Side-chain changes in a minibinder against a bacterial sulfurtransferase

The target was a bacterial sulfurtransferase with this sequence: MSSIEVNGKQFEVDEEGYLANLNEWEPAVGEAMAAAEDQTLTDEHWDIINFLREYYEEYQIAPAVRVLTKAVGKRLGKEKGNSKYLYELFPYGPGKQACKYAGLPKPTGCV

The binder was a 78-residue minibinder, which began as: GDEDEMDEDWLSEEGQRDLREEIAALKQQAREYRAKRRRARRSGRSMSARDARLLRKLKARRRQMRRLYALVIRRLYQ

Structure prediction before any mutation:
């Protein structure tokens, strides 16, 4: 395990950068994780991240990517609930990146 | 909900795999909560209202996903 420093506080992460203690997450952690991958989180990113955190609160799993995509389509509209849009926001994998920045476990079905 | 309705995206191999994996993940999480309930019962207690609600939601979501998967299979072999 290694750690990242965010606002003077240390957060333990695994070797893929996922937060070890999900209860410690705060938005600044997500922004720091994204910045380490040269990404700035816009309001559009936060729409997806916040949806994921709500989903996790409700079902205690990180959803498979197609389940996420369809649920985004229902909540935010079909122009945002598709693979092209999500990969534009999260080019290294919308399930993996969005869950990592959201402080959630690695998503189901992710290789 | 609308995300559990049949559409063509679920018919692909990727869609089918995602449904199976979601169902399996919900099953595992429900198993964890049922084990927690059994431990509480052995101590003469019941699980918290929050945990009971979560278990009910997990079971309902799994049934929803299983129903969708059944529709996908029926469509493929109709």
């Amino acid at each position: 395990m290694s750690s990242i420093e965010v606002n003077g506080k240390q957060f333990e992460v695994d070797e893929e950068g996922y937060l070890a203690n999900l209860n410690e997450w705060e938005p600044a952690v997500g922004e720091a994780m994204a910045a380490a991958e040269d990404q700035t989180l816009t309001d559009e990113h936060w729409d997806i991240i916040n949806f994921l955190r709500e989903y996790y609160e409700e079902y205690q799993i990180a959803p498979a990517v197609r389940v996420l995509t369809k649920a985004v389509g229902k909540r935010l509209g079909k122009e945002k609930g598709n693979s092209k849009y999500l990969y534009e926001l999260f080019p290294y994998g919308p399930g993996k990146q969005a869950c990592k920045y959201a402080g959630l476990p690695k998503p189901t079905g992710c290789v | 909900g609308d995300e559990d309705e049949m559409d063509e995206d679920w018919l692909s191999e990727e869609g089918q795999r995602d449904l199976r994996e979601e169902i399996a993940a919900l099953k595992q999480q429900a198993r964890e909560y049922r084990a927690k309930r059994r431990r509480a019962r052995r101590s003469g207690r019941s699980m918290s209202a929050r945990d009971a609600r979560l278990l009910r939601k997990l079971k309902a979501r799994r049934r929803q996903m299983r129903r969708l998967y059944a529709l996908v299979i029926r469509r493929l072999y109709q």

The site on the target was largely helical. It comprised a basic patch (Arg66, Lys70 and Lys74), a mostly nonpolar stretch (Tyr55, Tyr59, Ile61, Pro63, Ala64 and Val67) with Gln60 and Thr108 nearby, and an acidic pair (Glu57 and Glu58). The binder met it with an N-terminal loop and two helices. All structures and effects on binding were computed by a predictive model, not measured. Each trial was compared with the parent sequence, meaning the best design up to that point.

In the first trial, the D18Y/K57Y variant's predicted engagement with the target faded sharply. In the parent sequence, Asp18 of the first helix had rested against the target's Ala64 and Arg66 and hydrogen-bonded to the Arg66 backbone, while Lys57 of the second helix lay against the target's Glu58. With two bulky tyrosines in their place, the binder could not be positioned reliably. The trial did not separate the two changes, and neither was kept.

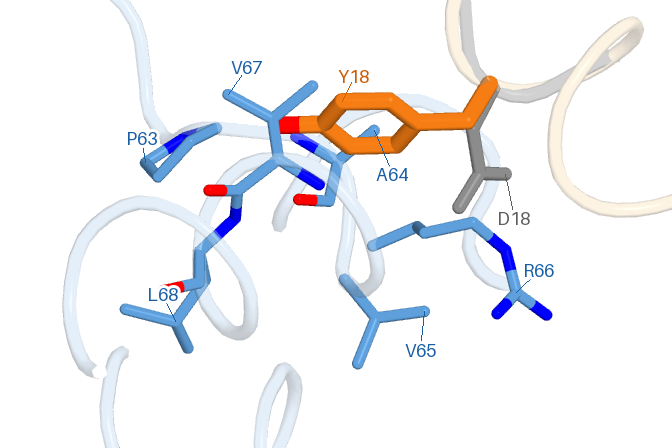
D18Y laid onto the parent sequence's pose near target Ala64 and Arg66, with the old side chain gray, the new one orange and target residues blue. The close-ups each come from a single predicted structure, whose polar contacts are dashed; only those that persist from model to model count as bonds in the text.

Carrying D4E, the binder formed a stronger predicted interaction than the parent sequence did. Asp4, in the loop, had no stable partner, whereas the longer glutamate just reached the target's Val67, Lys70 and Ala71. The backbone of binder Glu3 gained a hydrogen bond to target Lys74, although Asp2 and Glu3 lost their earlier packing. The benefit may therefore have come from a resettling of the loop. D4E was carried forward.

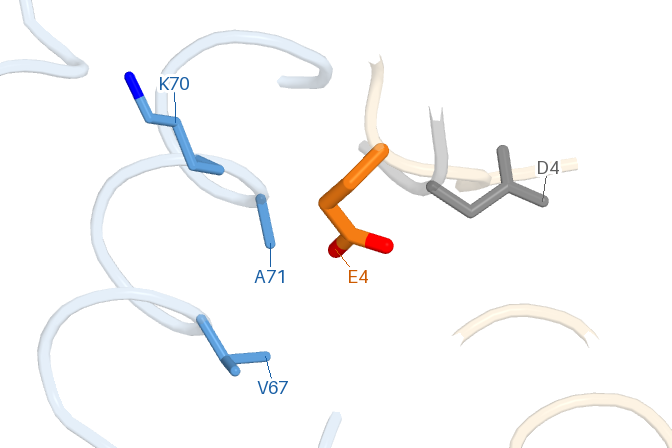
D4E with target Val67, Lys70 and Ala71.

The next change, E21A, improved modelled binding. Glu21, in the first helix, had only grazed the target's Thr108 and Gly109, while alanine settled against Thr108. A small, helix-favoring side chain probably fitted this spot better than a long, charged one. E21A joined D4E in the parent sequence.

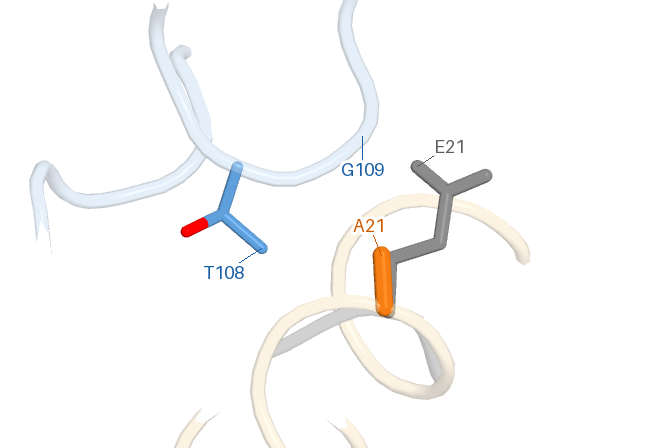
E21A with target Thr108 and Gly109.

Put simply, G15D was predicted to make the binder stick much less tightly. Gly15, in the first helix, had lain just within reach of target Arg66, and aspartate packed against that arginine and formed a salt bridge with it. A hydrogen bond from the binder's Gly1 backbone to target Lys74 disappeared, but the contacts did not explain so large a decline. Possibly a side chain here crowded the arginine. Glycine was retained.

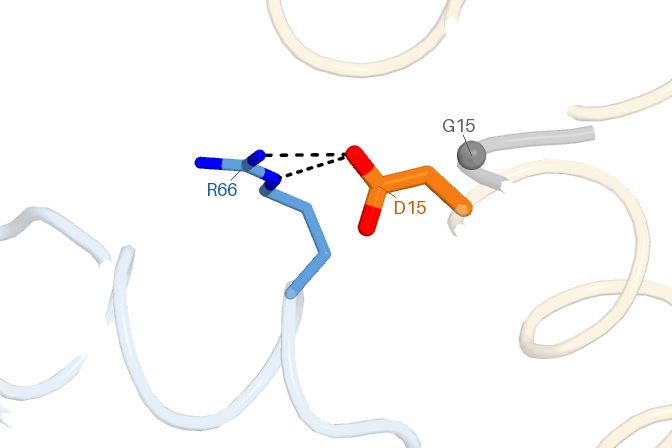
G15D with target Arg66.

The R50P variant's computed engagement remained about steady. Arg50, in the second helix, had formed a salt bridge with target Glu57, and proline made no lasting contact, so the bridge apparently contributed little. The Gly1 hydrogen bond vanished here too, suggesting that its loss alone was not costly. The parent sequence stood.

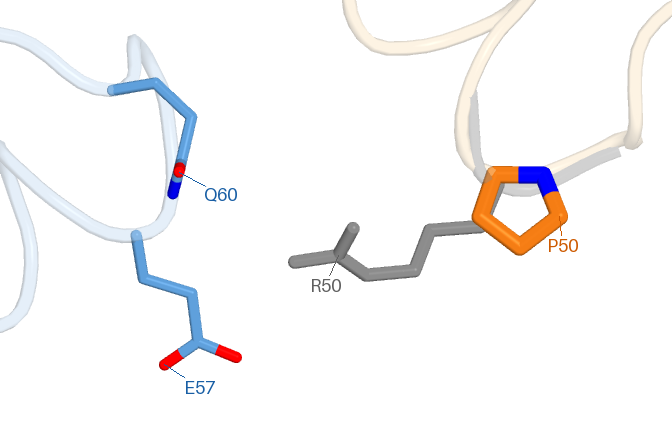
R50P with target Glu57 and Gln60.

With R45E/K59E, the binder's predicted interaction roughly matched that of the parent sequence. Neither position 45, in a loop, nor position 59, in the second helix, held a stable target contact before or after, which probably explained why two charge reversals were tolerated. They were not adopted.

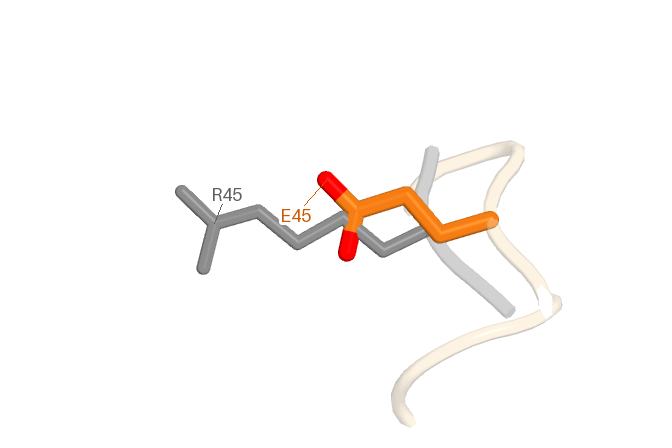
R45E, with no target residue close enough to be drawn.

The change Q29A hardly moved modelled binding. Gln29, in the first helix, had hydrogen-bonded to the backbone of target Gln60 and packed against Gln60 and Ile61. Alanine only brushed that region, but the binder's Tyr33 gained a hydrogen bond to Gln60, which may have offset the loss. The parent sequence was unchanged.

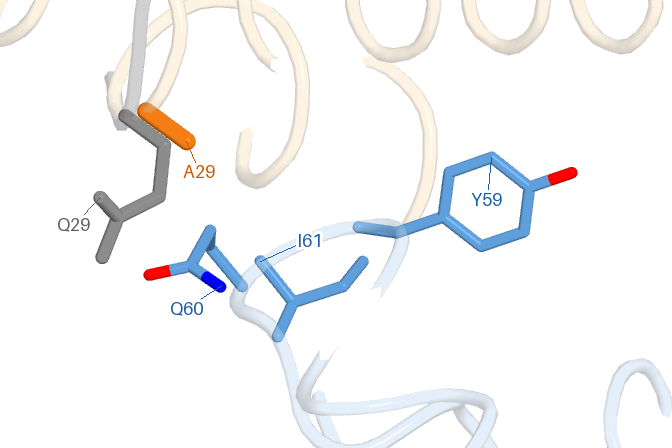
Q29A with target Tyr59, Gln60 and Ile61.

W10N made the binder stick far less tightly in the prediction. Trp10, in the loop, had spread across the target's Arg66, Val67 and Lys70, whereas asparagine scarcely reached Lys70. Binder Glu22 also lost its packing against target Ile61 and Pro63, and a new salt bridge from binder Glu14 to Arg66 did not compensate. A broad indole ring can cover both a valine and the aliphatic stems of basic residues, and asparagine was presumably too small and polar to do so. Tryptophan stayed.

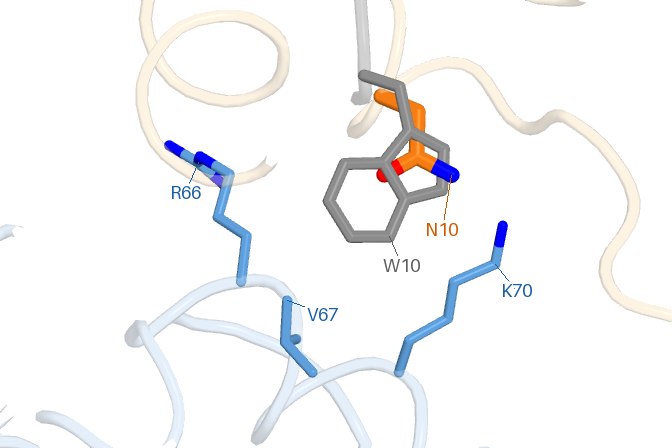
W10N with target Arg66, Val67 and Lys70.

The D7Y variant's predicted engagement weakened. Asp7, in the loop, had formed a salt bridge with target Lys70, and tyrosine found no steady partner. Unlike the bridge from binder Arg50, this charge pair appeared to matter, and the change was set aside.

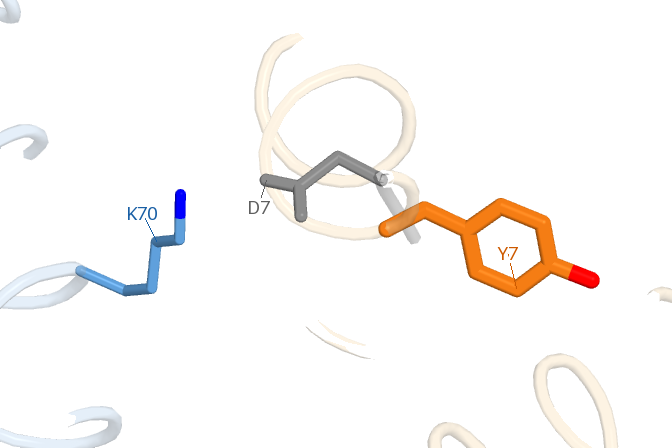
D7Y with target Lys70.

Carrying D18L, the binder formed a far weaker computed interaction than the parent sequence did. Asp18 by then had a salt bridge to target Arg66 in addition to its packing and backbone hydrogen bond. Leucine is similarly branched but can make neither polar interaction, and the variant had no dependable bound arrangement. This single change pointed to a need for the carboxylate, and Asp18 was retained.

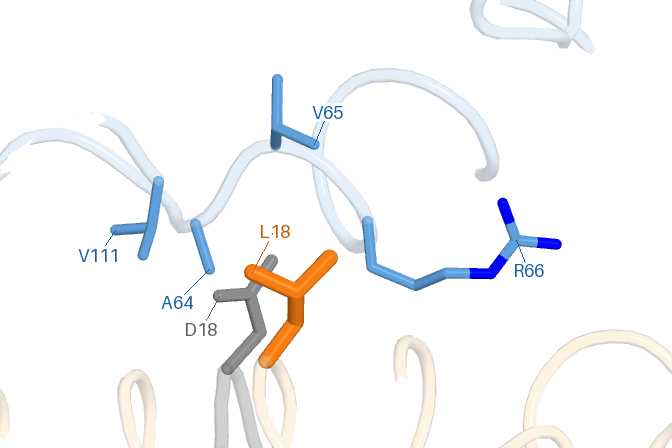
D18L with target Ala64, Val65 and Arg66.

The pair D7T/L26E greatly impaired modelled binding. It removed the charge that paired with target Lys70 and put an acid in the first helix where Leu26 had rested on target Ile61. No reliable placement emerged. Pressing a charge against isoleucine was a plausible penalty, but its share could not be separated from the loss of Asp7. Both changes were dropped.

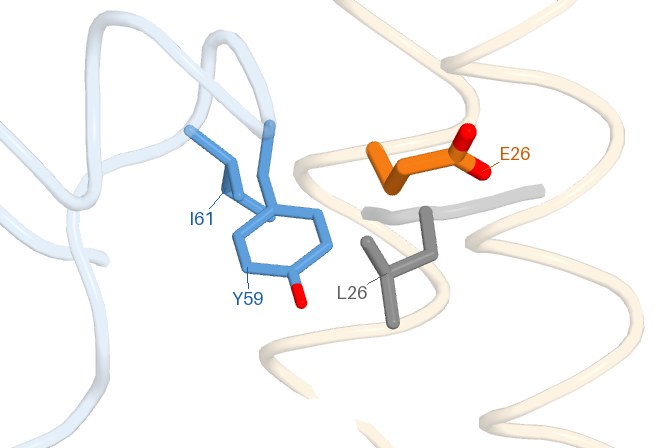
L26E with target Tyr59 and Ile61.

G1S left the binder predicted to stick about as before. The terminal glycine's backbone had hydrogen-bonded to target Lys74, which serine merely skimmed. That bond again seemed dispensable, and the parent sequence stood.

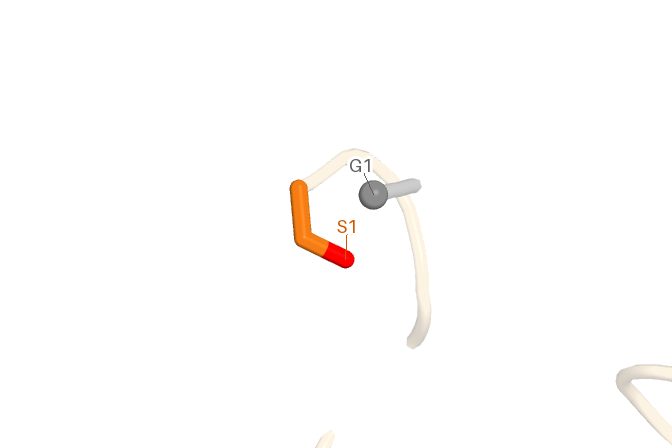
G1S, with no target residue near enough to be drawn.

The R50H variant's modelled engagement held roughly level. Like proline, histidine gave up the salt bridge to target Glu57 and made no stable contact in its place. Two very different replacements thus suggested that position 50 was permissive. The change was not kept.

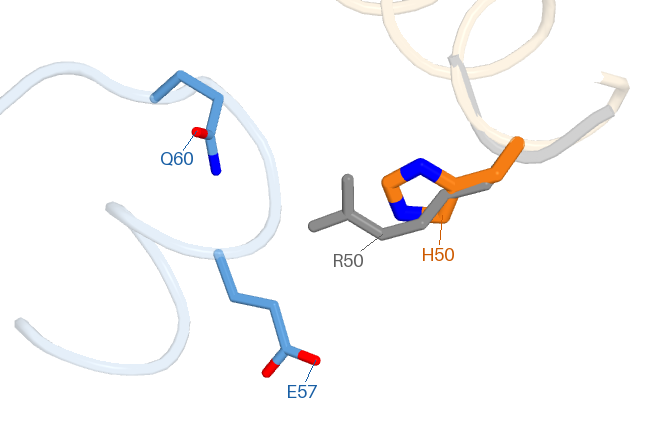
R50H with target Glu57 and Gln60.

With W10D/M65W, the predicted interaction was weaker than that of the parent sequence. Asp10 exchanged the tryptophan's packing for salt bridges to target Arg66 and Lys70. In the second helix, Trp65 lay against target Val67 and Lys70, where methionine had only grazed Val67. The binder's loop gained polar contacts through Glu4, Glu5 and Asp7, but Asp9 lost its hold on Lys70. The decline was milder than with W10N, though either change could have softened it. Neither was adopted.

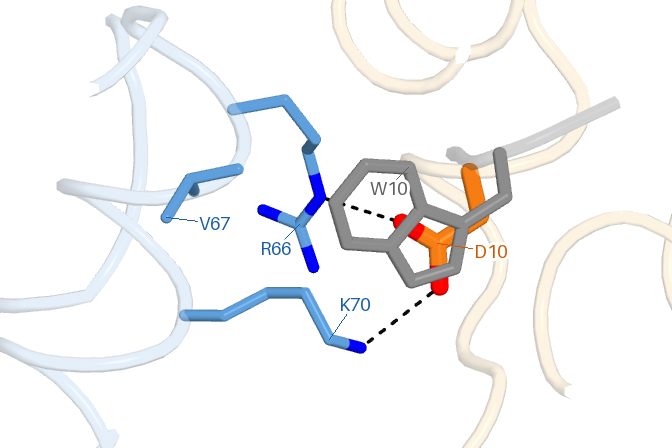
W10D with target Arg66, Val67 and Lys70.

The pair Q29R/L58I improved computed binding. Arg29 preserved the glutamine's hydrogen bond to the target's Gln60 backbone and its packing against Gln60 and Ile61. In the second helix, Ile58 kept the leucine's contact with target Tyr59 and added one with Gln60, to which binder Tyr33 also formed a hydrogen bond. A closer fit around Gln60 was a reasonable explanation, although neither change could be credited alone. Both entered the parent sequence.

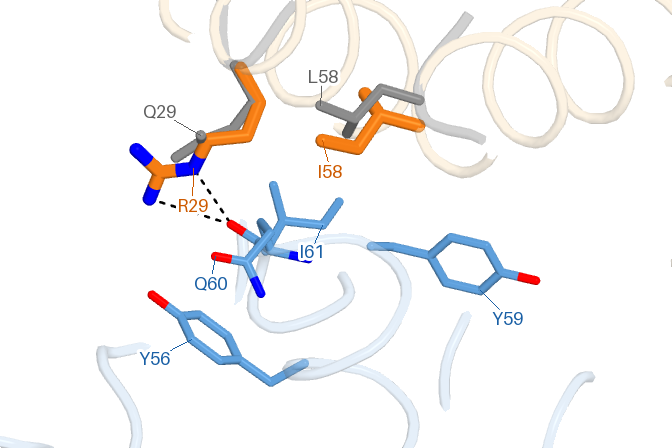
Q29R/L58I with target Tyr56, Tyr59, Gln60 and Ile61.

In short, D2W/K57Y was predicted to make the binder stick much less tightly. Asp2, in the loop, had hardly met the target, whereas Trp2 lay against its Phe51, Glu54, Tyr55, Tyr59 and Arg75 and hydrogen-bonded to Glu58. Tyr57 still packed against target Glu58 and Tyr59 but lacked the lysine's salt bridge to Glu58, and binder Asp18 lost its bridge to Arg66. The lost charge pairs may have outweighed the added packing. K57Y was never tested alone, so its part remained uncertain. Both changes were discarded.

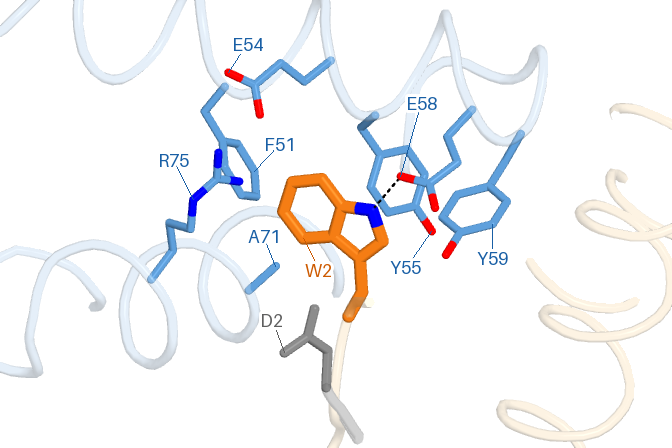
D2W with target Phe51, Glu54, Tyr55, Glu58, Tyr59 and Arg75.

The S12T variant's predicted engagement remained essentially steady. Neither serine nor threonine at this loop position made a lasting target contact, so the extra methyl group presumably had little to act on. The parent sequence was kept.

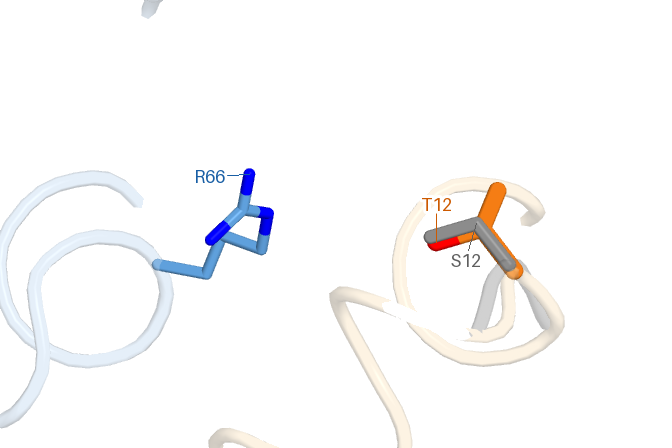
S12T with target Arg66.

The best design of the series carried D4E/E21A/Q29R/L58I. It ranked far above the start in predicted binding, and its interface was modelled with confidence. Its sequence was: GDEEEMDEDWLSEEGQRDLRAEIAALKQRAREYRAKRRRARRSGRSMSARDARLLRKIKARRRQMRRLYALVIRRLYQ

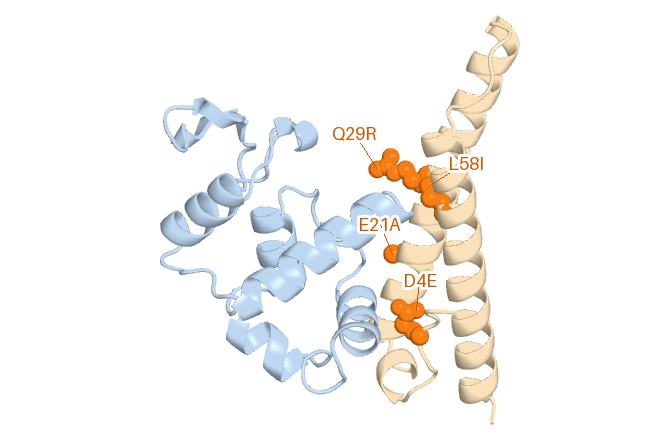
The final complex, with the target pale blue, the binder pale orange and the side chains changed by D4E/E21A/Q29R/L58I as orange spheres.

Against the target's basic patch, the predictions favored a large aromatic residue among well-placed acids. The binder's Trp10 covered Arg66, Val67 and Lys70, its Asp18 held the backbone and side chain of Arg66, and its Asp7 and Asp9 paired with Lys70. Glutamate was preferred to aspartate at position 4. Along the nonpolar stretch, binder Ala25 and Leu26 rested on Ile61, and Glu22 and Arg61 hydrogen-bonded to target Tyr55, although none of these four was tested alone. The predictions also favored a small alanine at position 21 and the combination of Arg29 and Ile58 around target Gln60.

They disfavored trading Asp7 or Asp18 for a bulky uncharged residue, Trp10 for a small polar one, or Gly15 for aspartate. An acid at position 26 and a tyrosine at position 57 were suspect, but only on the evidence of paired changes. Binder positions 1, 12, 45, 50 and 59 tolerated the replacements tried. New salt bridges or extra packing did not by themselves raise predicted binding, and the favored designs kept the hold of Asp7, Trp10 and Asp18 on the target's Arg66 and Lys70.